# Swapping side chains on a minibinder for a HAD hydrolase

The target was a HAD hydrolase family protein from the Terrabacteria group.

Target sequence: MSQLKLHNPGRVALLATDVDGVLTDGGMYFGPHGQAMKRFDVKDGYGLKMLQRSGVPVAWITADDSAITRARAEALRIDVVRNGVAEKLEALIQVARQLDCGMDAVVYMGDDLNDLPVCGKVGSFVAVADAVEQVHRVADAVTSAPGGYGAVRQVCEAIIEHNRRFG

Starting binder: NDFDDLSEEDLEELIILIQILEESIIMIAMALNEYYEAERSDGDNEEEKEFLEEFIEDLFEDYVKLYEKFMAVLAQ

All structures and binding effects here were computed, and none was tested experimentally.

## Trial 1

With E23D/M30G/E48D/K65S in place, predicted binding fell sharply below that of the starting design, the first incumbent. The variant could not be placed reliably. Binder Glu23 had touched target Val42 and paired with Arg72, while binder Met30 had rested on target Tyr46. Glycine removed the latter side chain and may also have weakened the first helix.

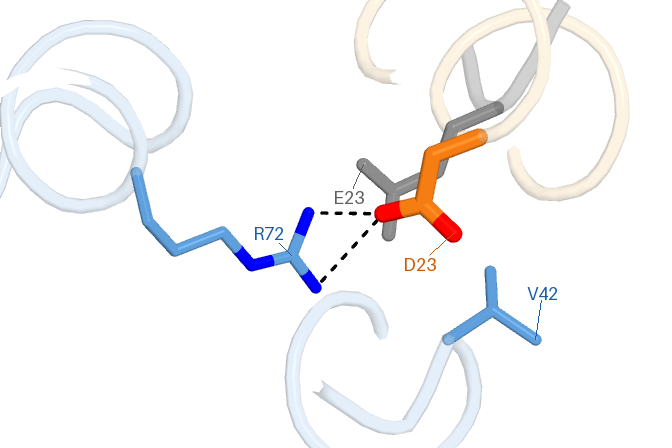
E23D beside target Val42 and Arg72, with old side chains gray, new ones orange and target residues blue. Throughout, dashed lines are the polar contacts of just the one model drawn; some don't hold up in repeat predictions, and the text doesn't count them.

## Trial 2

The flag on E23D/E34W/E54K/F55S was a large predicted affinity loss. No dependable complex emerged. Binder Glu34 had hydrogen-bonded to target Tyr46 and paired with Arg153, and binder Glu54 had paired with target Arg53. Removing both acids and shrinking the greasy Phe55 to serine plausibly cost both charge pairing and packing.

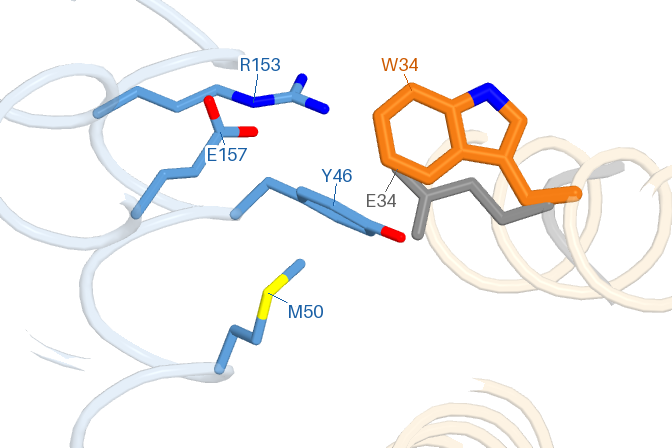
E34W near target Tyr46, Met50 and Arg153, overlaid on the incumbent's pose.

## Trial 3

Scoring of A31M/F51E placed it far below the incumbent in predicted binding. Its position on the target was uncertain. Binder Ala31 had sat against target Tyr46, where methionine may have been too bulky. Binder Phe51, in the second helix, had covered target Met50, Arg53 and Ser54, a job poorly suited to a charged glutamate.

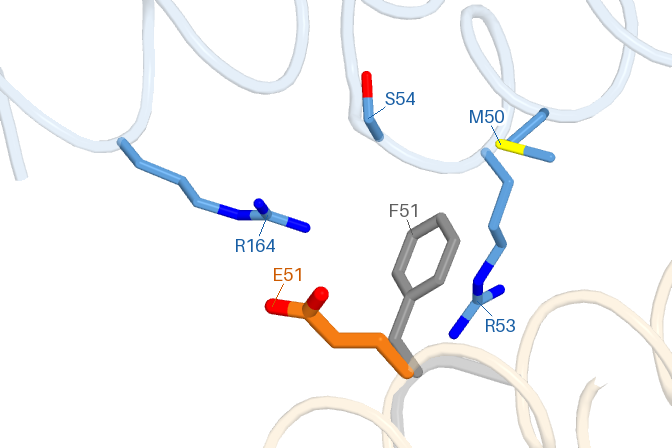
F51E near target Met50, Arg53 and Ser54, overlaid on the incumbent's pose.

## Trial 4

With E23Y/M27F/F51I/K65R in place, predicted binding dropped steeply. The model settled on no trustworthy arrangement. Tyrosine removed the acid facing target Arg72, and a rigid ring may have fitted poorly where the binder's flexible Met27 had lain across target Val42, Gly45 and Tyr46.

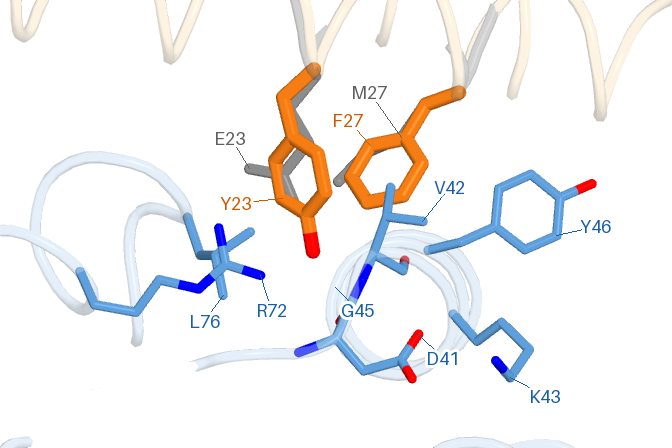
M27F and E23Y near target Val42, Gly45, Tyr46 and Arg72, overlaid on the incumbent's pose.

## Trial 5

The flag on M30L/F55L/D58L/K65E was a predicted affinity loss. The docking was too uncertain to read contacts from. Binder Asp58 had formed a salt bridge with target Arg53, which leucine could not supply, but that was only one possible cause among four swaps.

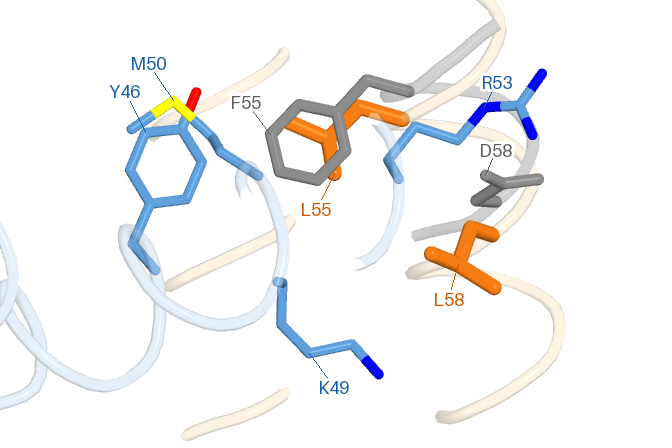
F55L and D58L near target Tyr46, Lys49, Met50 and Arg53.

## Trial 6

Scoring of E23V/M27V/F55L/L59Q put its predicted binding well below the incumbent's. Again the binder found no reliable placement. Valine is short and a poor helix former, so two copies in the first helix may have loosened its grip around target Val42, besides removing the charge partner of Arg72.

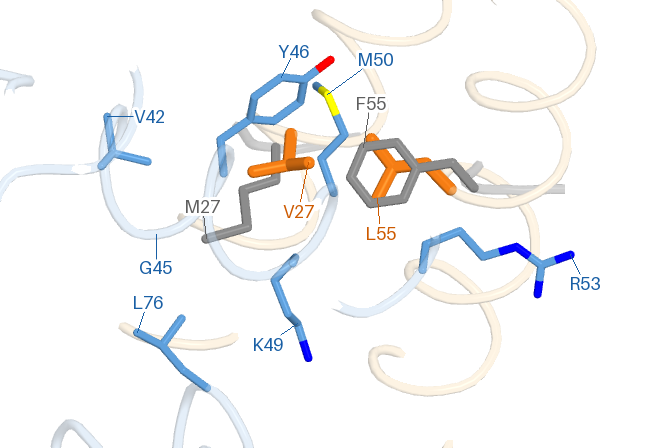
M27V and F55L near target Val42, Tyr46, Lys49 and Met50, overlaid on the incumbent's pose.

## Trial 7

With I20F/F55L in place, predicted binding rose greatly, and this became the incumbent. Binder Ile20 had reached only target Ala75, whereas Phe20 also covered Ala71 and Arg72. Binder Leu55 kept the old ring's contacts with target Tyr46, Lys49, Met50 and Arg53, and binder Glu61 gained a salt bridge to target Arg77. Wider coverage at position 20 was a plausible contributor, though neither swap was tested alone.

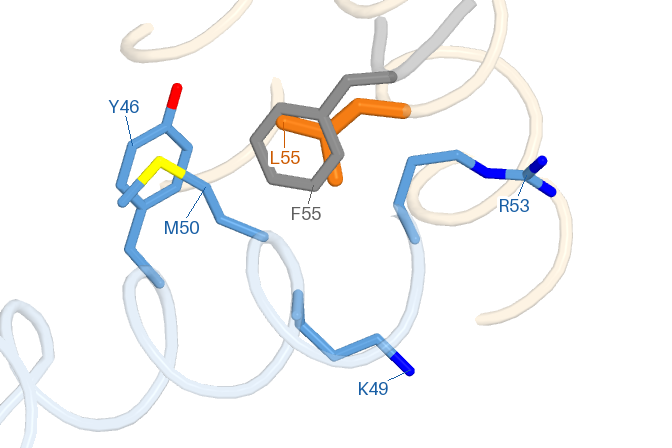
F55L among target Tyr46, Lys49, Met50 and Arg53.

## Trial 8

The flag on E23L/F51Y/E54N/K69Y was a steep predicted loss of affinity. No credible binding geometry appeared. The swaps removed three charges that had formed salt bridges, from binder Glu23, Glu54 and Lys69 to target Arg72, Arg53 and Glu74 respectively. Their combined loss may have mattered.

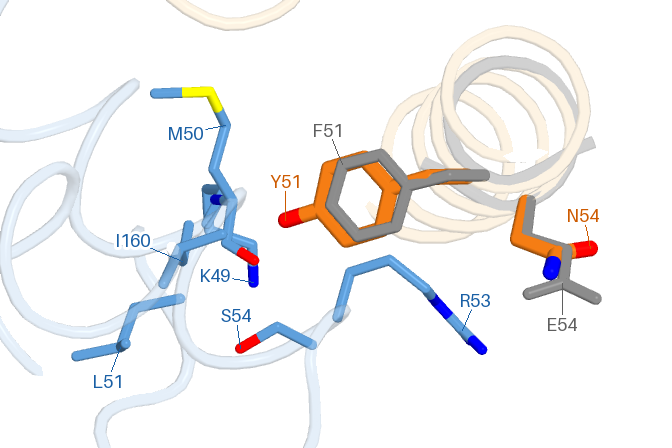
F51Y and E54N near target Met50, Arg53 and Ser54, overlaid on the incumbent's pose.

## Trial 9

Scoring of A31V/L52F/E54F/D58A left it far behind the incumbent in predicted binding. The modeled complex was unreliable. Target Arg53 lost both acidic partners, binder Glu54 and Asp58, and a branched valine at binder position 31 may have crowded target Tyr46.

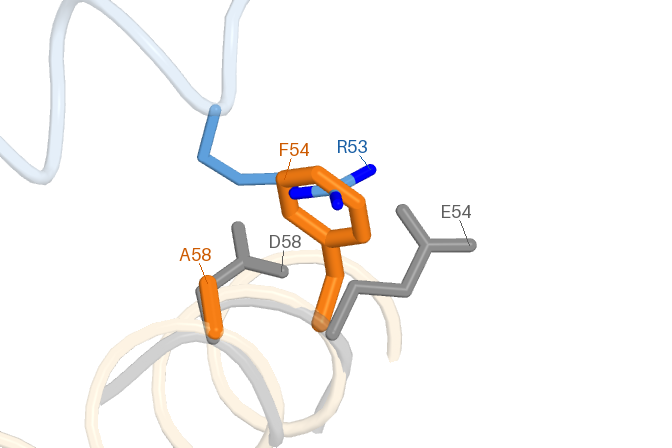
E54F and D58A near target Arg53, overlaid on the incumbent's pose.

## Trial 10

With L32A/K49M/L52F/L66F in place, predicted binding rose, and all four swaps were carried forward. Binder positions 32 and 49 had no lasting target contact before or after. Binder Phe52 grazed target Met50 as well as Tyr46, and binder Phe66 lay on target Ala75 as leucine had. Meanwhile, binder Phe20 left target Arg72 and the Glu61 bridge to target Arg77 disappeared. These contacts did not explain the gain.

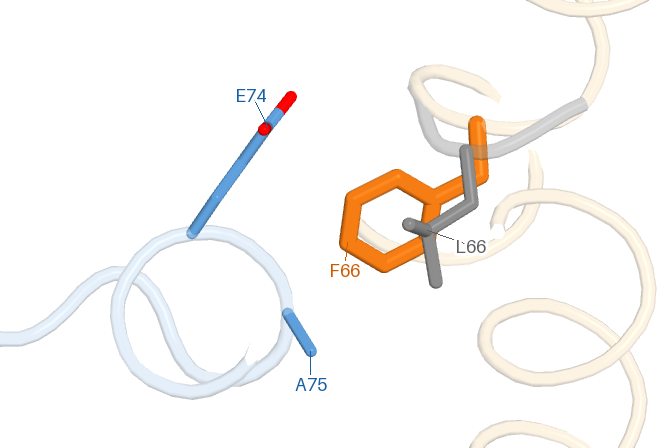
L66F beside target Glu74 and Ala75.

## Trial 11

The flag on N1S/E23D/D58E/K69R was little predicted change in affinity, so the incumbent stayed. Binder Asp23 kept both target Val42 and the Arg72 salt bridge, suggesting that a shorter acid sufficed. Binder Glu58 switched from target Arg53 to Lys49 and Arg77, while binder Arg69 only brushed target Glu74, formerly a salt-bridge partner. Binder Met27 and Leu55 also lost touch with target Lys49 and Arg53, respectively.

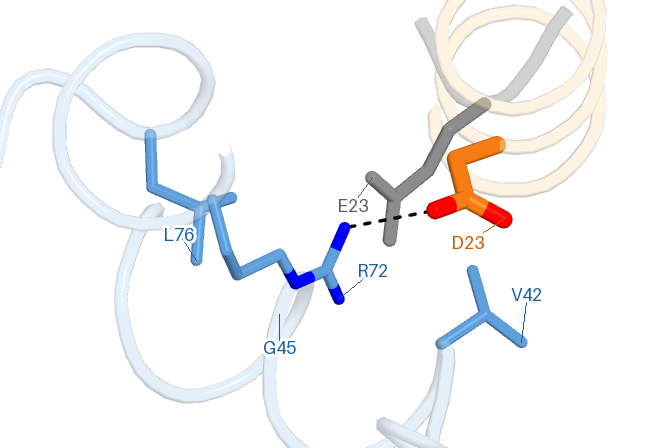
E23D near target Val42 and Arg72.

## Trial 12

Scoring of F20D/M30F/E34F/E61Y placed its predicted binding far below the incumbent's. The binder's location was left in doubt. Aspartate put a charge where binder Phe20 had covered target Ala71 and Ala75. Two new rings may also have crowded target Tyr46, and Phe34 could not replace the glutamate's hydrogen bond to it.

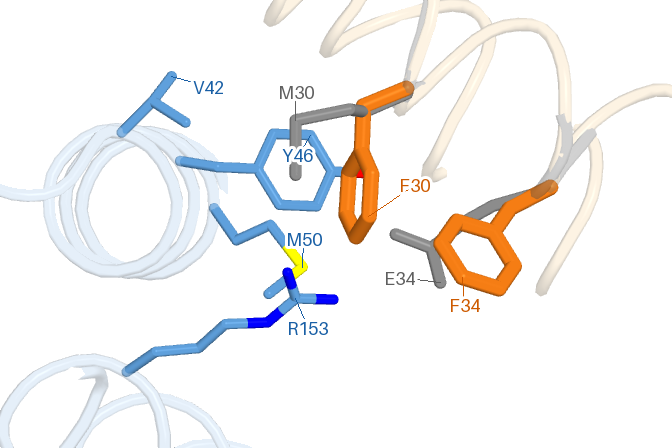
E34F and M30F near target Tyr46 and Arg153, overlaid on the incumbent's pose.

## Trial 13

With F20M/F52Y/E54A/L59I in place, predicted binding stayed about level, and the incumbent remained. Binder Met20 held target Ala75 but not Ala71, and binder Ala54 touched target Arg53 without a salt bridge. Binder Tyr52 and Ile59 kept their predecessors' contacts. The Glu54 bridge thus seemed dispensable here, with Asp58 still present.

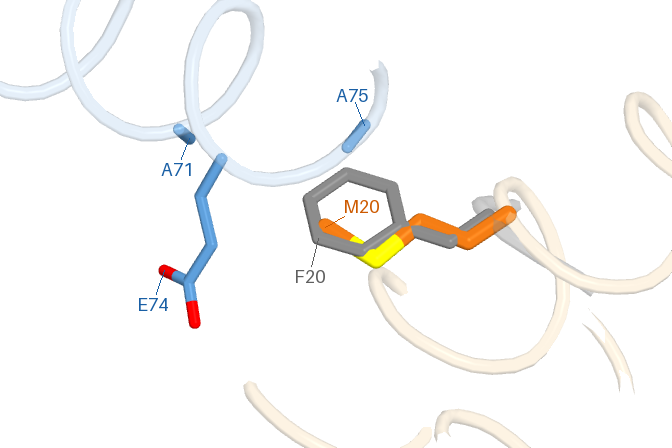
F20M beside target Ala71, Glu74 and Ala75.

## Trial 14

The flag on I26R/F51I/L55I/L59F was a major predicted affinity loss. No convincing complex was obtained. Arginine put a charge where binder Ile26 had met the nonpolar target Val42. Isoleucines at binder positions 51 and 55, branching close to the backbone, may have fitted less well over target Met50 and Arg53.

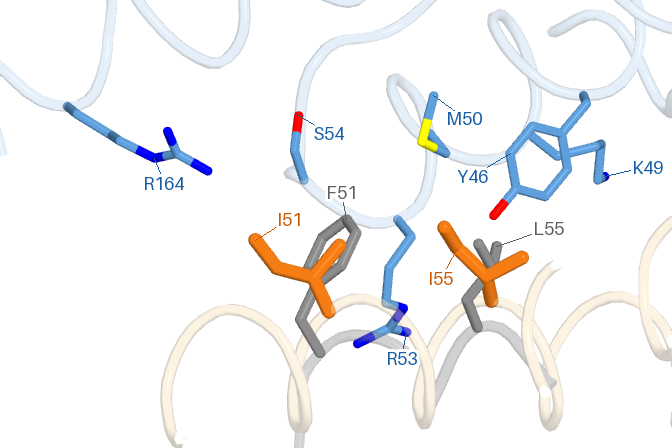
L55I and F51I near target Tyr46, Met50 and Arg53, overlaid on the incumbent's pose.

## Trial 15

Scoring of M30Q/D58E/K65L/F66P put it far beneath the incumbent in predicted binding. Binder Gln30 still touched target Tyr46, Glu58 still paired with target Arg53, and Leu65 removed a like charge near target Arg77. However, Pro66 lost target Ala75. Although binder Tyr63 gained a hydrogen bond to that alanine's backbone, binder Phe20, Asp62 and Lys69 lost target Ala71, Lys49 and Glu74, respectively. Proline may have distorted the second helix.

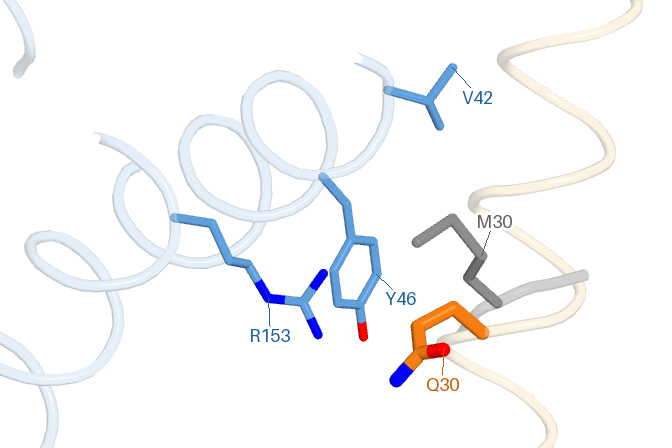
M30Q near target Val42, Tyr46 and Arg153.

## Trial 16

With E23S/M27L in place, predicted binding fell heavily. The variant could not be docked with any certainty. Serine gave up the charge pairing with target Arg72, and leucine may not have followed the surface of target Gly45, Tyr46 and Lys49 as the unbranched Met27 had. Either swap could have been responsible.

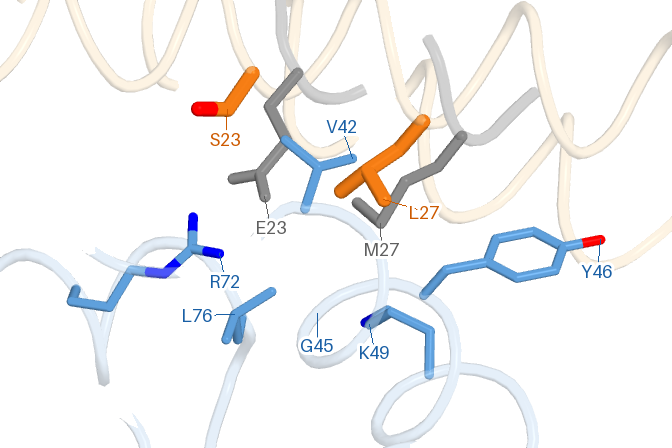
M27L and E23S near target Val42, Gly45, Tyr46 and Arg72.

## Trial 17

The flag on N1S/E23D/E34N/Y36D was a predicted affinity gain, making it the incumbent. Binder Asp23 preserved the contacts with target Val42 and Arg72, and binder Asn34 both touched and hydrogen-bonded to target Tyr46, as glutamate had. Binder positions 1 and 36 made no persistent target contact. N1S and E23D had also appeared in the level trial 11, hinting at E34N or Y36D, but the contacts revealed no cause.

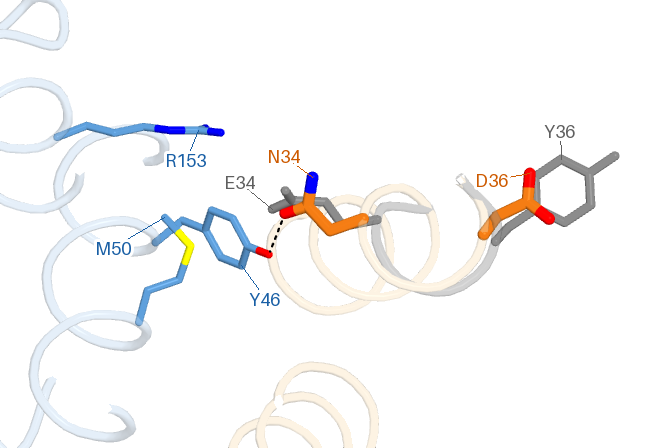
E34N and Y36D, with target Tyr46, Met50 and Arg153.

## Trial 18

Scoring of M27S/N34T/E61D/D62Y left its predicted binding far short of the incumbent's. Its placement was unresolved. Serine probably could not fill the space of binder Met27 over target Val42, Gly45 and Tyr46, and tyrosine could not make the salt bridges from binder Asp62 to target Lys49 and Arg77.

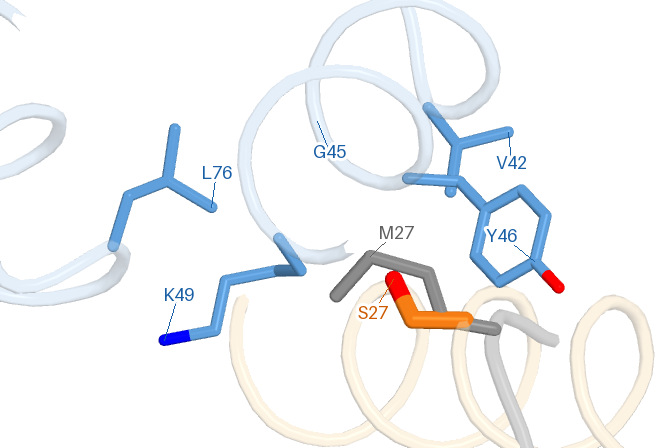
M27S near target Val42, Gly45 and Tyr46, overlaid on the incumbent's pose.

## What the predictions favored

The best design came from trial 17 and also carried the swaps of trials 7 and 10. It had a confidently modeled interface and far better predicted binding than the start.

Final binder: SDFDDLSEEDLEELIILIQFLEDSIIMIAMAANNYDEAERSDGDNEEEMEFFEELIEDLFEDYVKFYEKFMAVLAQ

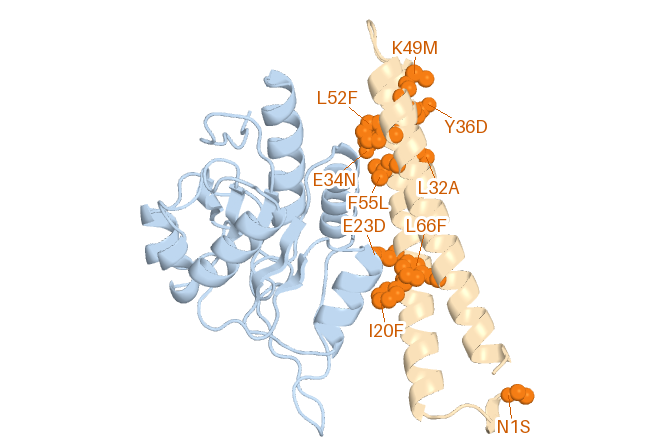
The final complex, with the target pale blue, the binder pale orange and side chains differing from the start as orange spheres.

The predictions favored nonpolar cover along both binder helices. On the first, Phe20 covered target Ala71 and Ala75, Ile26 and Met27 met Val42, and Met27, Met30 and the small Ala31 surrounded Tyr46, with the polar Asn34 supplying a hydrogen bond. On the second, Phe51 and Leu55 covered target Met50 and Arg53, Leu59 met Lys49, and Phe66 met Ala75.

They also favored acids facing the target's basic residues: aspartate or glutamate at binder position 23 for Arg72, Asp58 for Arg53, and Asp62 for Lys49 and Arg77. Binder Glu54 appeared more negotiable.

Because swaps came in groups, the warnings were tentative. Every variant that replaced binder Met27 or Phe51, enlarged Ala31 or removed the acid at 23, 58 or 62 was predicted to bind worse. The models also argued against charges at the nonpolar positions 20 and 26, and against glycine or proline within the helices.